Scientist: The target is glutathione-specific gamma-glutamylcyclotransferase from Pseudomonadota.

Target sequence: MLEAYPWMKTWTDEQLDRSLAETMRSHPAGQDVWVFAYGSLIWNPTFATVERRVARIRGYHRRFCLRADMGRGSLERPGLFLGLDRGGQCAGVVFRVAGEQAPHELMLLWRREMLTGAYVPRWLKAETDDGPVRAIAMTINRDYSRYVGDWTAAETIEAIATAEGRFGRCSDYLFSTLEHLRELGLRDRMLERVAAGVRRFLAE

Starting binder: DDAEQIKRLLREAERIMERPPRTRETREFEEIAEEILEMLDNDDFDFDEDGDDLFELLELFLEFKEEIFGV

Backbone model:
């Protein structure tokens, strides 16, 4: 039953609690916590924050690298979702969570992000106009069963251009993501190049 | 067992939904979760007969969570 669907093995409450405790071990109790957002967390934060800043990180980039087989694709023509993969840089947002609220709000974040094991929480340096901050970022788990690590730009473009599922076309997900980033004044040149390739593919 | 684990997964989704925003997309997410619960609570439910339909709904649920509540 579940062995045919390995992504259905979700983390237990014990695994979630341990992961959060391990991440926070080096963080002084009661101190405010910054969280880096690079996808829908930017416009759909579900945890309470007291500040938001535009930020940039180095060493990781936003990438369509998480396979989608039902919503924005199918088994025969899979689509892709976003992850934060090693290499390059990423412009996004950091949210500040008040230290007295952090235990509760970070557990909500963990349940949102860590449930399937697709991400690895890491402390990264995020540059802002008001100086650098240390922020938690949910980076892609390269051992996750749906991680797509070795696709070329052409393969990525073709997948996004041709994949369609119950939520519609994967290309619409890409274009919507870029529009949200543009509205916030954020640039992602690699995703812009992917989008240009997808538009050319669709024009034939 | 698998049914109890799946119900726990759906309760975690409800906890994620405790906070704003409430949108058309979040209502769709809740509707998928309700459909799964109704299937699991049906006295006639049988993993051997109904399992493929259940796992399609679960995959859809997790992918919708990723799109709306991803990173």
């Amino acid at each position: 039953m579940l062995e045919a669907y390995p992504w259905m093995k979700t983390w237990t409450d014990e695994q979630l609690d341990r992961s959060l405790a391990e991440t926070m071990r080096s963080h002084p109790a009661g101190q405010d916590v910054w969280v880096f957002a690079y996808g829908s967390l930017i416009w759909n934060p579900t945890f309470a924050t007291v500040e938001r800043r535009v930020a940039r990180i180095r060493g990781y980039h936003r990438r369509f690298c998480l396979r989608a087989d039902m919503g924005r694709g199918s088994l025969e023509r899979p689509g892709l979702f976003l992850g934060l993969d090693r290499g390059g840089q990423c412009a996004g947002v950091v949210f500040r969570v008040a230290g007295e609220q952090a235990p509760h709000e970070l557990m909500l974040l963990w349940r949102r992000e860590m449930l399937t094991g697709a991400y690895v929480p890491r402390w990264l340096k995020a540059e802002t106009d008001d100086g650098p901050v240390r922020a938690i970022a949910m980076t892609i788990n390269r051992d996750y069963s749906r991680y797509v690590g070795d696709w070329t730009a052409a393969e990525t473009i073709e997948a996004i251009a041709t994949a369609e599922g119950r939520f519609g076309r994967c290309s619409d997900y890409l274009f919507s993501t870029l529009e949200h980033l543009r509205e916030l004044g954020l640039r992602d040149r690699m995703l812009e190049r992917v989008a240009a390739g997808v538009r050319r593919f669709l024009a034939e | 067992d698998d049914a109890e684990q799946i119900k726990r997964l759906l309760r975690e989704a409800e906890r994620i939904m405790e906070r704003p925003p409430r949108t058309r997309e979040t209502r769709e997410f809740e509707e998928i979760a309700e459909e799964i619960l109704e299937m699991l609570d049906n006295d006639d439910f049988d993993f051997d007969e109904d399992g493929d339909d259940l796992f399609e709904l679960l995959e859809l649920f997790l992918e919708f969570k990723e799109e709306i509540f991803g990173v």

Colleague: All structures here are predicted, and the binding outcomes are computed from them rather than measured.

Scientist: Can the F64L/V71P variant out-bind the starting design?

Colleague: Yes, it is predicted to, and it becomes the working design. The binder's last residue, now proline, keeps its backbone hydrogen bonds to target Y38 and G39. Like valine it lies against Y38 and Y119, but it also reaches E113 and M138. In binder helix 3, L64 meets target F167 just as phenylalanine does. A snugger, stiffer tail could explain the gain, though neither mutation is tested alone.

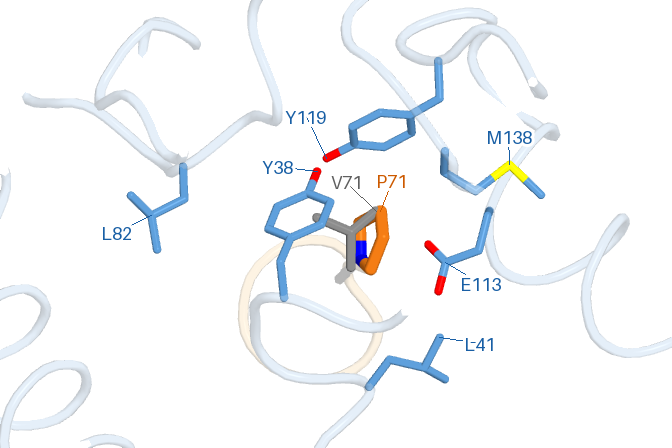
V71P near target Y38, E113, Y119 and M138, with the old side chain gray, the new one orange and target residues blue. Dashes in these pictures mark polar contacts in a single prediction; the text goes by what most predictions agree on, which may be fewer bonds.

Scientist: Does R8D/E12N make the binder stick better?

Colleague: Yes, predicted binding improves, and both mutations join the working design. Position 8, in binder helix 1, has no lasting target contact before or after. Binder E12 forms a salt bridge with target R111 but sits near the negative D13, whereas neutral asparagine only grazes that area. Relief of repulsion may contribute, as may a new hydrogen bond from binder E18 to target H104.

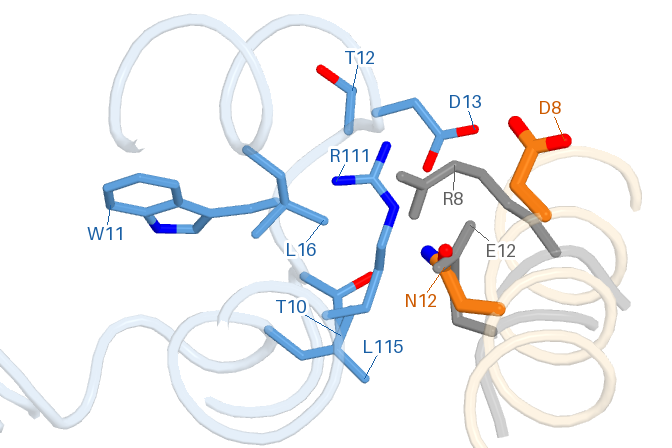
R8D and E12N near target T10, D13, R111 and L115.

Scientist: What does I16V do to affinity?

Colleague: Nothing meaningful in the prediction, so I16 stays. Both side chains rest against target R111 and R112 from helix 1, with the same backbone hydrogen bond to R112. Isoleucine's extra carbon seems dispensable.

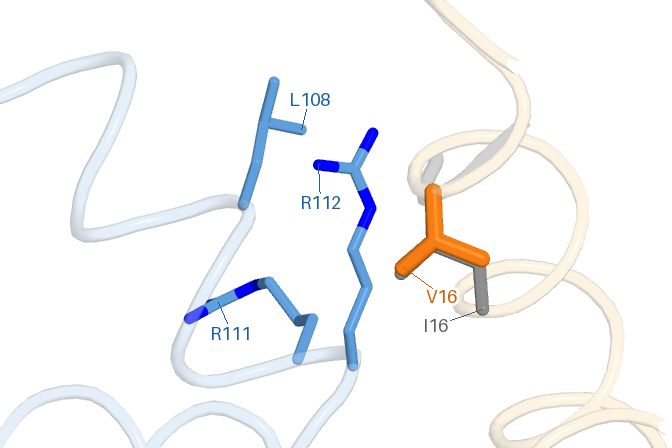
I16V beside target L108, R111 and R112.

Scientist: Is F47I/G70S something I'd regret ordering?

Colleague: Not really; expected binding is unchanged, and the working design stays. Isoleucine preserves binder position 47's contact with target M1. In the tail, serine keeps glycine's backbone bond to target L41 and adds backbone bonding to S40, with no evident net benefit.

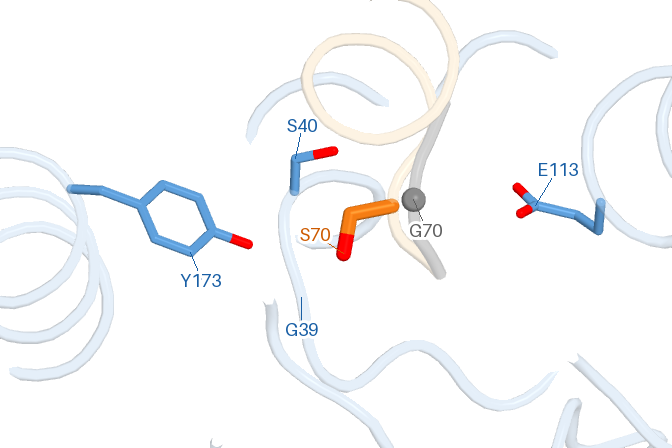
G70S near target G39, S40, E113 and Y173.

Scientist: Evaluate the effect of F47V on affinity.

Colleague: There is no discernible predicted effect, so it is not adopted. Even valine reaches target M1 from this spot in helix 3, suggesting that the contact needs no aromatic ring.

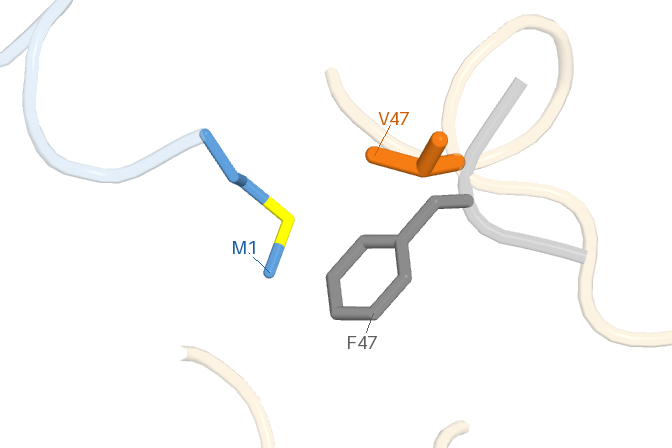
F47V beside target M1.

Scientist: Could R19A/F69L weaken the interaction?

Colleague: Yes, it is predicted to, so we keep the working design. The binder's loop residue R19 only brushes target H104, and alanine makes no stable contact. At the end of helix 3, F69 lies against target T46 and R112; leucine keeps R112 and gains a backbone bond there, but loses T46. The broad ring may fill this site better, although binder R15 also loses its contacts with target D13 and M107, and either mutation could be responsible.

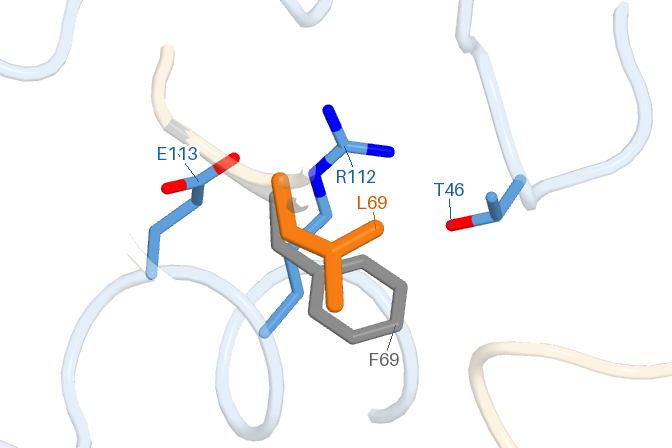
F69L near target T46, R112 and E113.

Scientist: Can the R15I variant out-bind the working design?

Colleague: Yes, by prediction, and it is carried forward. In helix 1, R15 makes a salt bridge with target D13 and touches M107, but its positive charge is close to target R111. Isoleucine keeps only the M107 contact, while binder N12 settles against target R111 and L115. I infer that a nonpolar contact free of repulsion is worth more here than the salt bridge.

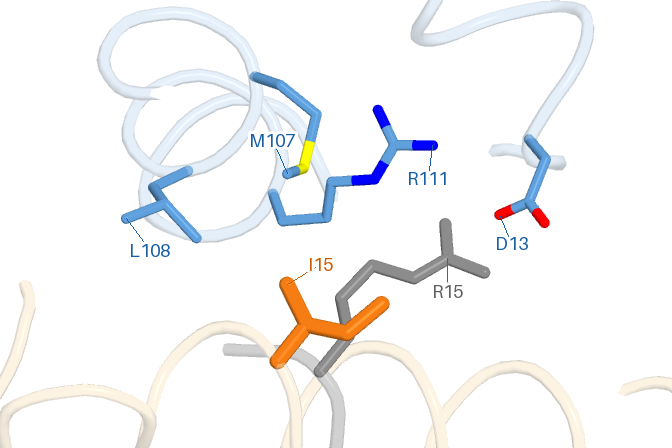
R15I among target D13, M107, L108 and R111.

Scientist: Does E59L/E67T help the binder hold on?

Colleague: No, predicted binding stays roughly where it is, and neither mutation is kept. Both sit in helix 3. Leucine at 59 retains target W7 and M70 but loses M8 and the salt bridge to R146, while escaping repulsion from D69. Threonine at 67 gives up a salt bridge to target R72 and only skims its surroundings. Gains and losses may cancel, but the contacts do not clearly explain the tie.

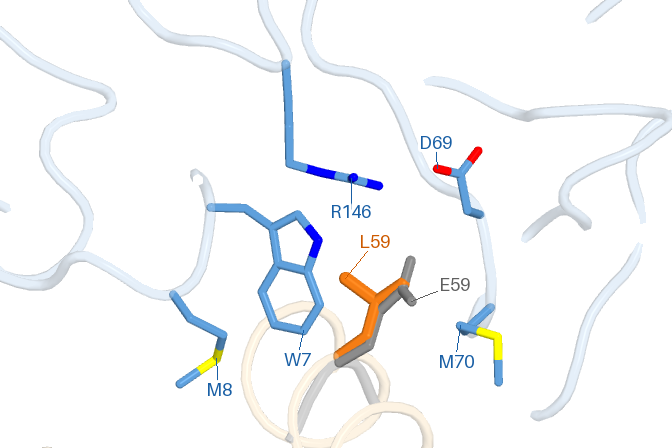
E59L near target W7, M8, D69, M70 and R146.

Scientist: What does K65Y do to affinity?

Colleague: It lowers predicted affinity sharply, so K65 stays. From helix 3, lysine hydrogen-bonds to the backbone of target R112. Tyrosine bonds to the backbones of both R111 and R112 and presses against R112 and L115. Meanwhile, binder N12, I15 and E18 lose contacts with target R111, M107 and H104, respectively. The bulky ring may gain its local contacts by displacing helix 1.

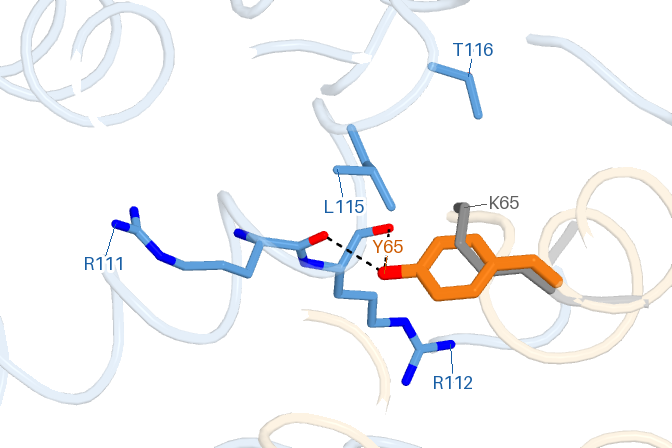
K65Y beside target R111, R112, L115 and T116.

Scientist: Would I regret ordering L62Y/K65Y?

Colleague: Probably; predicted binding is far worse, and the pair is set aside. In helix 3, L62 nestles against target W7 and M8, while tyrosine trades M8 for T116. Y65 makes the same contacts as before, and helix 1 again loses some, including binder L9 with target T10. K65Y alone already causes a large drop, so this says little about L62Y.

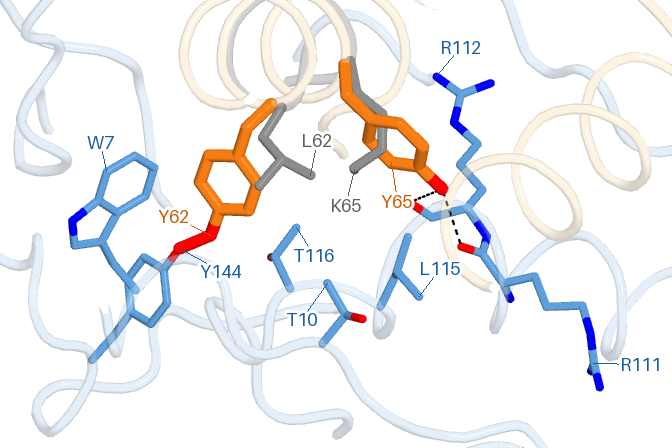
L62Y and K65Y near target W7, R111, R112, L115 and T116.

Scientist: Evaluate F55I/L62Y for me.

Colleague: Predicted affinity decreases, leaving the working design unchanged. Isoleucine at 55, in helix 3, keeps phenylalanine's contacts with target M1, L2, Y5 and M8. Y62 leaves W7 and M8 for target L115, which binder L9 no longer touches. That shift makes tyrosine the likelier cause, though the pair cannot establish it.

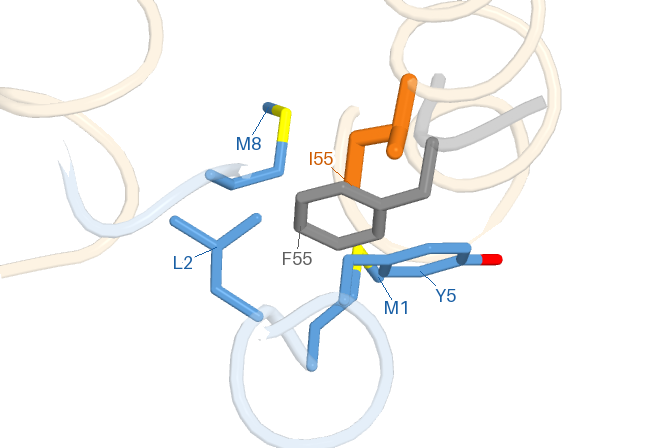
F55I beside target M1, L2, Y5 and M8.

Scientist: Could E59A/L62Y weaken the interaction?

Colleague: Yes, the prediction is weaker binding, so neither is adopted. Alanine at 59 still touches target W7 and M70, but loses M8 and the R146 salt bridge along with the D69 repulsion. Here Y62 keeps W7 and M8, adds T10 and T116, and hydrogen-bonds to M8's backbone. Those additions bring no net gain.

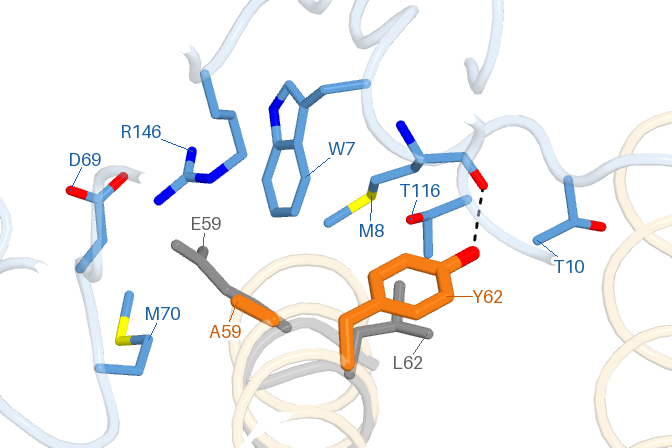
E59A and L62Y near target W7, M8, T10, M70, T116 and R146.

Scientist: Can L62Y alone out-bind the working design?

Colleague: No, it is predicted to fall short, so L62 stays. Tyrosine again adds target T10, T116 and the bond to M8's backbone, while binder E67 loses contact with target F81. The local contacts do not explain the decline. Since every design with Y62 fares worse, however the ring sits, I suspect that compact, nonpolar leucine simply fits better. This mutation could also account for the declines with F55I and E59A.

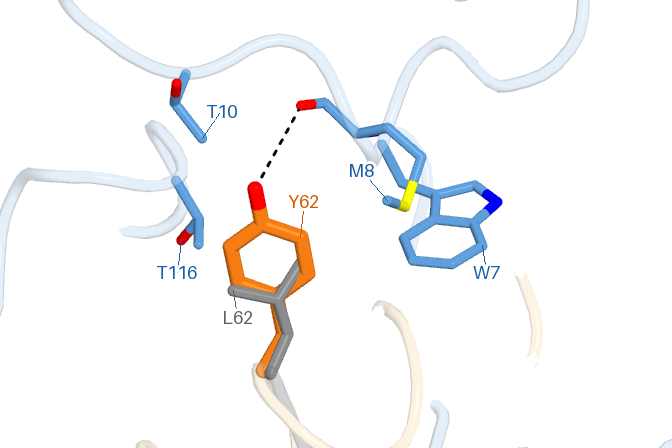
L62Y among target W7, M8, T10 and T116.

Scientist: Does D2I/E66Y make the binder stick better?

Colleague: No, modelled binding gets worse, and both are dropped. At the start of helix 1, isoleucine still touches target M1 and L2 but cannot make aspartate's hydrogen bonds to their backbones. In helix 3, E66 contacts target F81 and hydrogen-bonds to Y119. Tyrosine keeps F81, reaches L66 and A118, and bonds to T116 and Y144 instead of Y119. Losing either set of original polar contacts could matter.

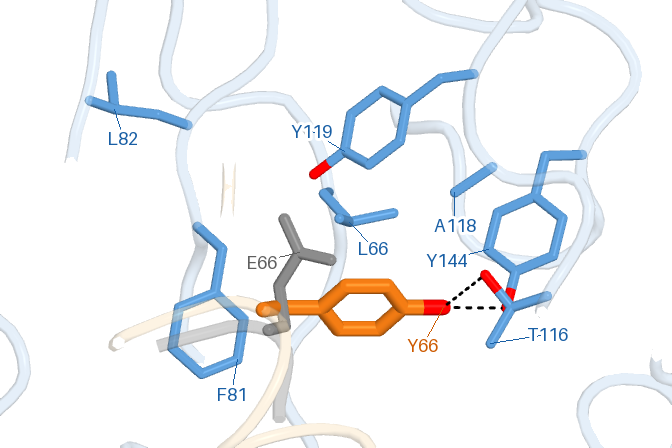
E66Y near target L66, F81, T116, A118, Y119 and Y144.

Scientist: What does I16E/E59I do to affinity?

Colleague: It lowers it in the prediction, so the working design stands. Glutamate at 16 lies against target R111 and R112 without forming a salt bridge to either. Isoleucine at 59 keeps W7 and M70 but loses M8 and R146. Leucine there makes the same contacts in a design that ties, so an unpaired charge at 16 is a plausible cost. Isoleucine's poorer fit to a helix is another.

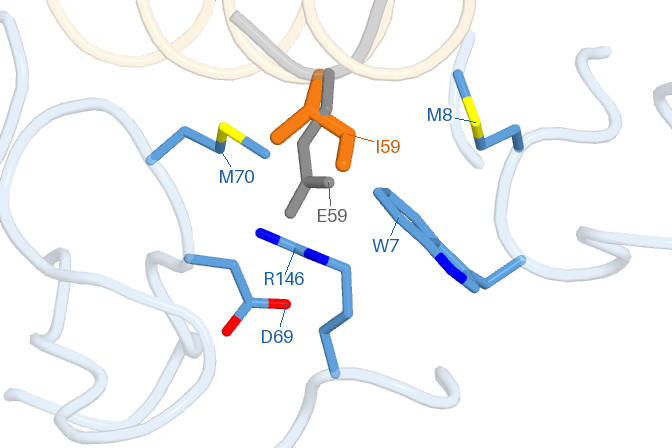
E59I near target W7, M8, D69, M70 and R146.

Scientist: Is E63R/F69Y an order I'd regret?

Colleague: Probably; expected binding gets worse, and it is not kept. From helix 3, E63 hydrogen-bonds to the backbones of target D69, M70 and G71 and forms a salt bridge with R146. Arginine loses that network and puts a positive charge beside R146. Tyrosine at 69 keeps target T46 and R112 but loses the backbone bond to R112. The charge reversal looks the likelier cause, though it is not isolated.

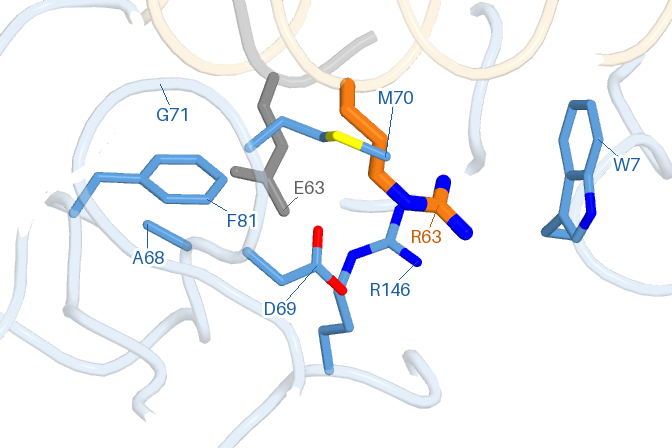
E63R near target D69, M70, G71, F81 and R146.

Scientist: Which design comes out best overall?

Colleague: The one carrying R8D/E12N/R15I/F64L/V71P. It is predicted to bind far better than the start, with a confidently modelled interface.

Final binder: DDAEQIKDLLRNAEIIMERPPRTRETREFEEIAEEILEMLDNDDFDFDEDGDDLFELLELFLELKEEIFGP

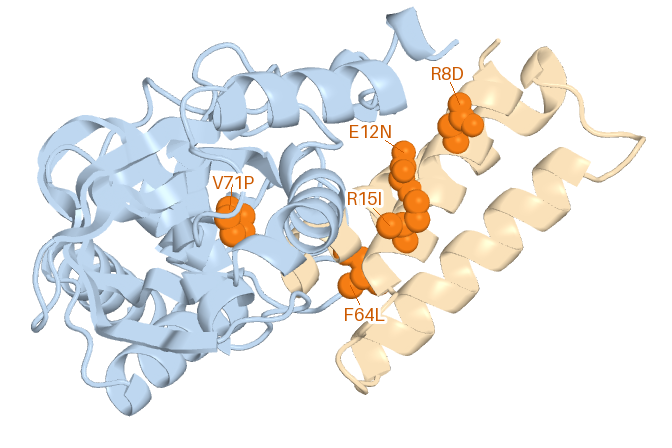
The whole final complex, with the target pale blue, the binder pale orange and side chains that differ from the start as orange spheres.

Scientist: So what does this target want from a binder?

Colleague: The predictions favor an interface carried by helix 3 and the tail, supported by helix 1. Binder F55, L58 and L62 present nonpolar side chains to the target's N-terminal stretch around M8, while L60 and L64 meet F167. Glutamate suits binder position 63, facing target R146 and the D69–G71 backbone, and position 66, facing Y119, although both are changed only in pairs. With the same caveat, phenylalanine is favored at 69 and proline at 71, where the tail bonds to target Y38 and G39.

Along helix 1, the predictions favor uncharged residues near target D13 and R111: asparagine at 12, isoleucine at 15, and isoleucine or valine at 16. Position 47 tolerates smaller nonpolar residues, and the salt bridges at 59 and 67 can be given up together at little predicted cost.

Avoid tyrosine at 62 and especially at 65, where leucine and lysine do better, and be wary of placing like charges together. Added contacts at one position can come with a loss in predicted binding, so check what happens across the rest of the interface.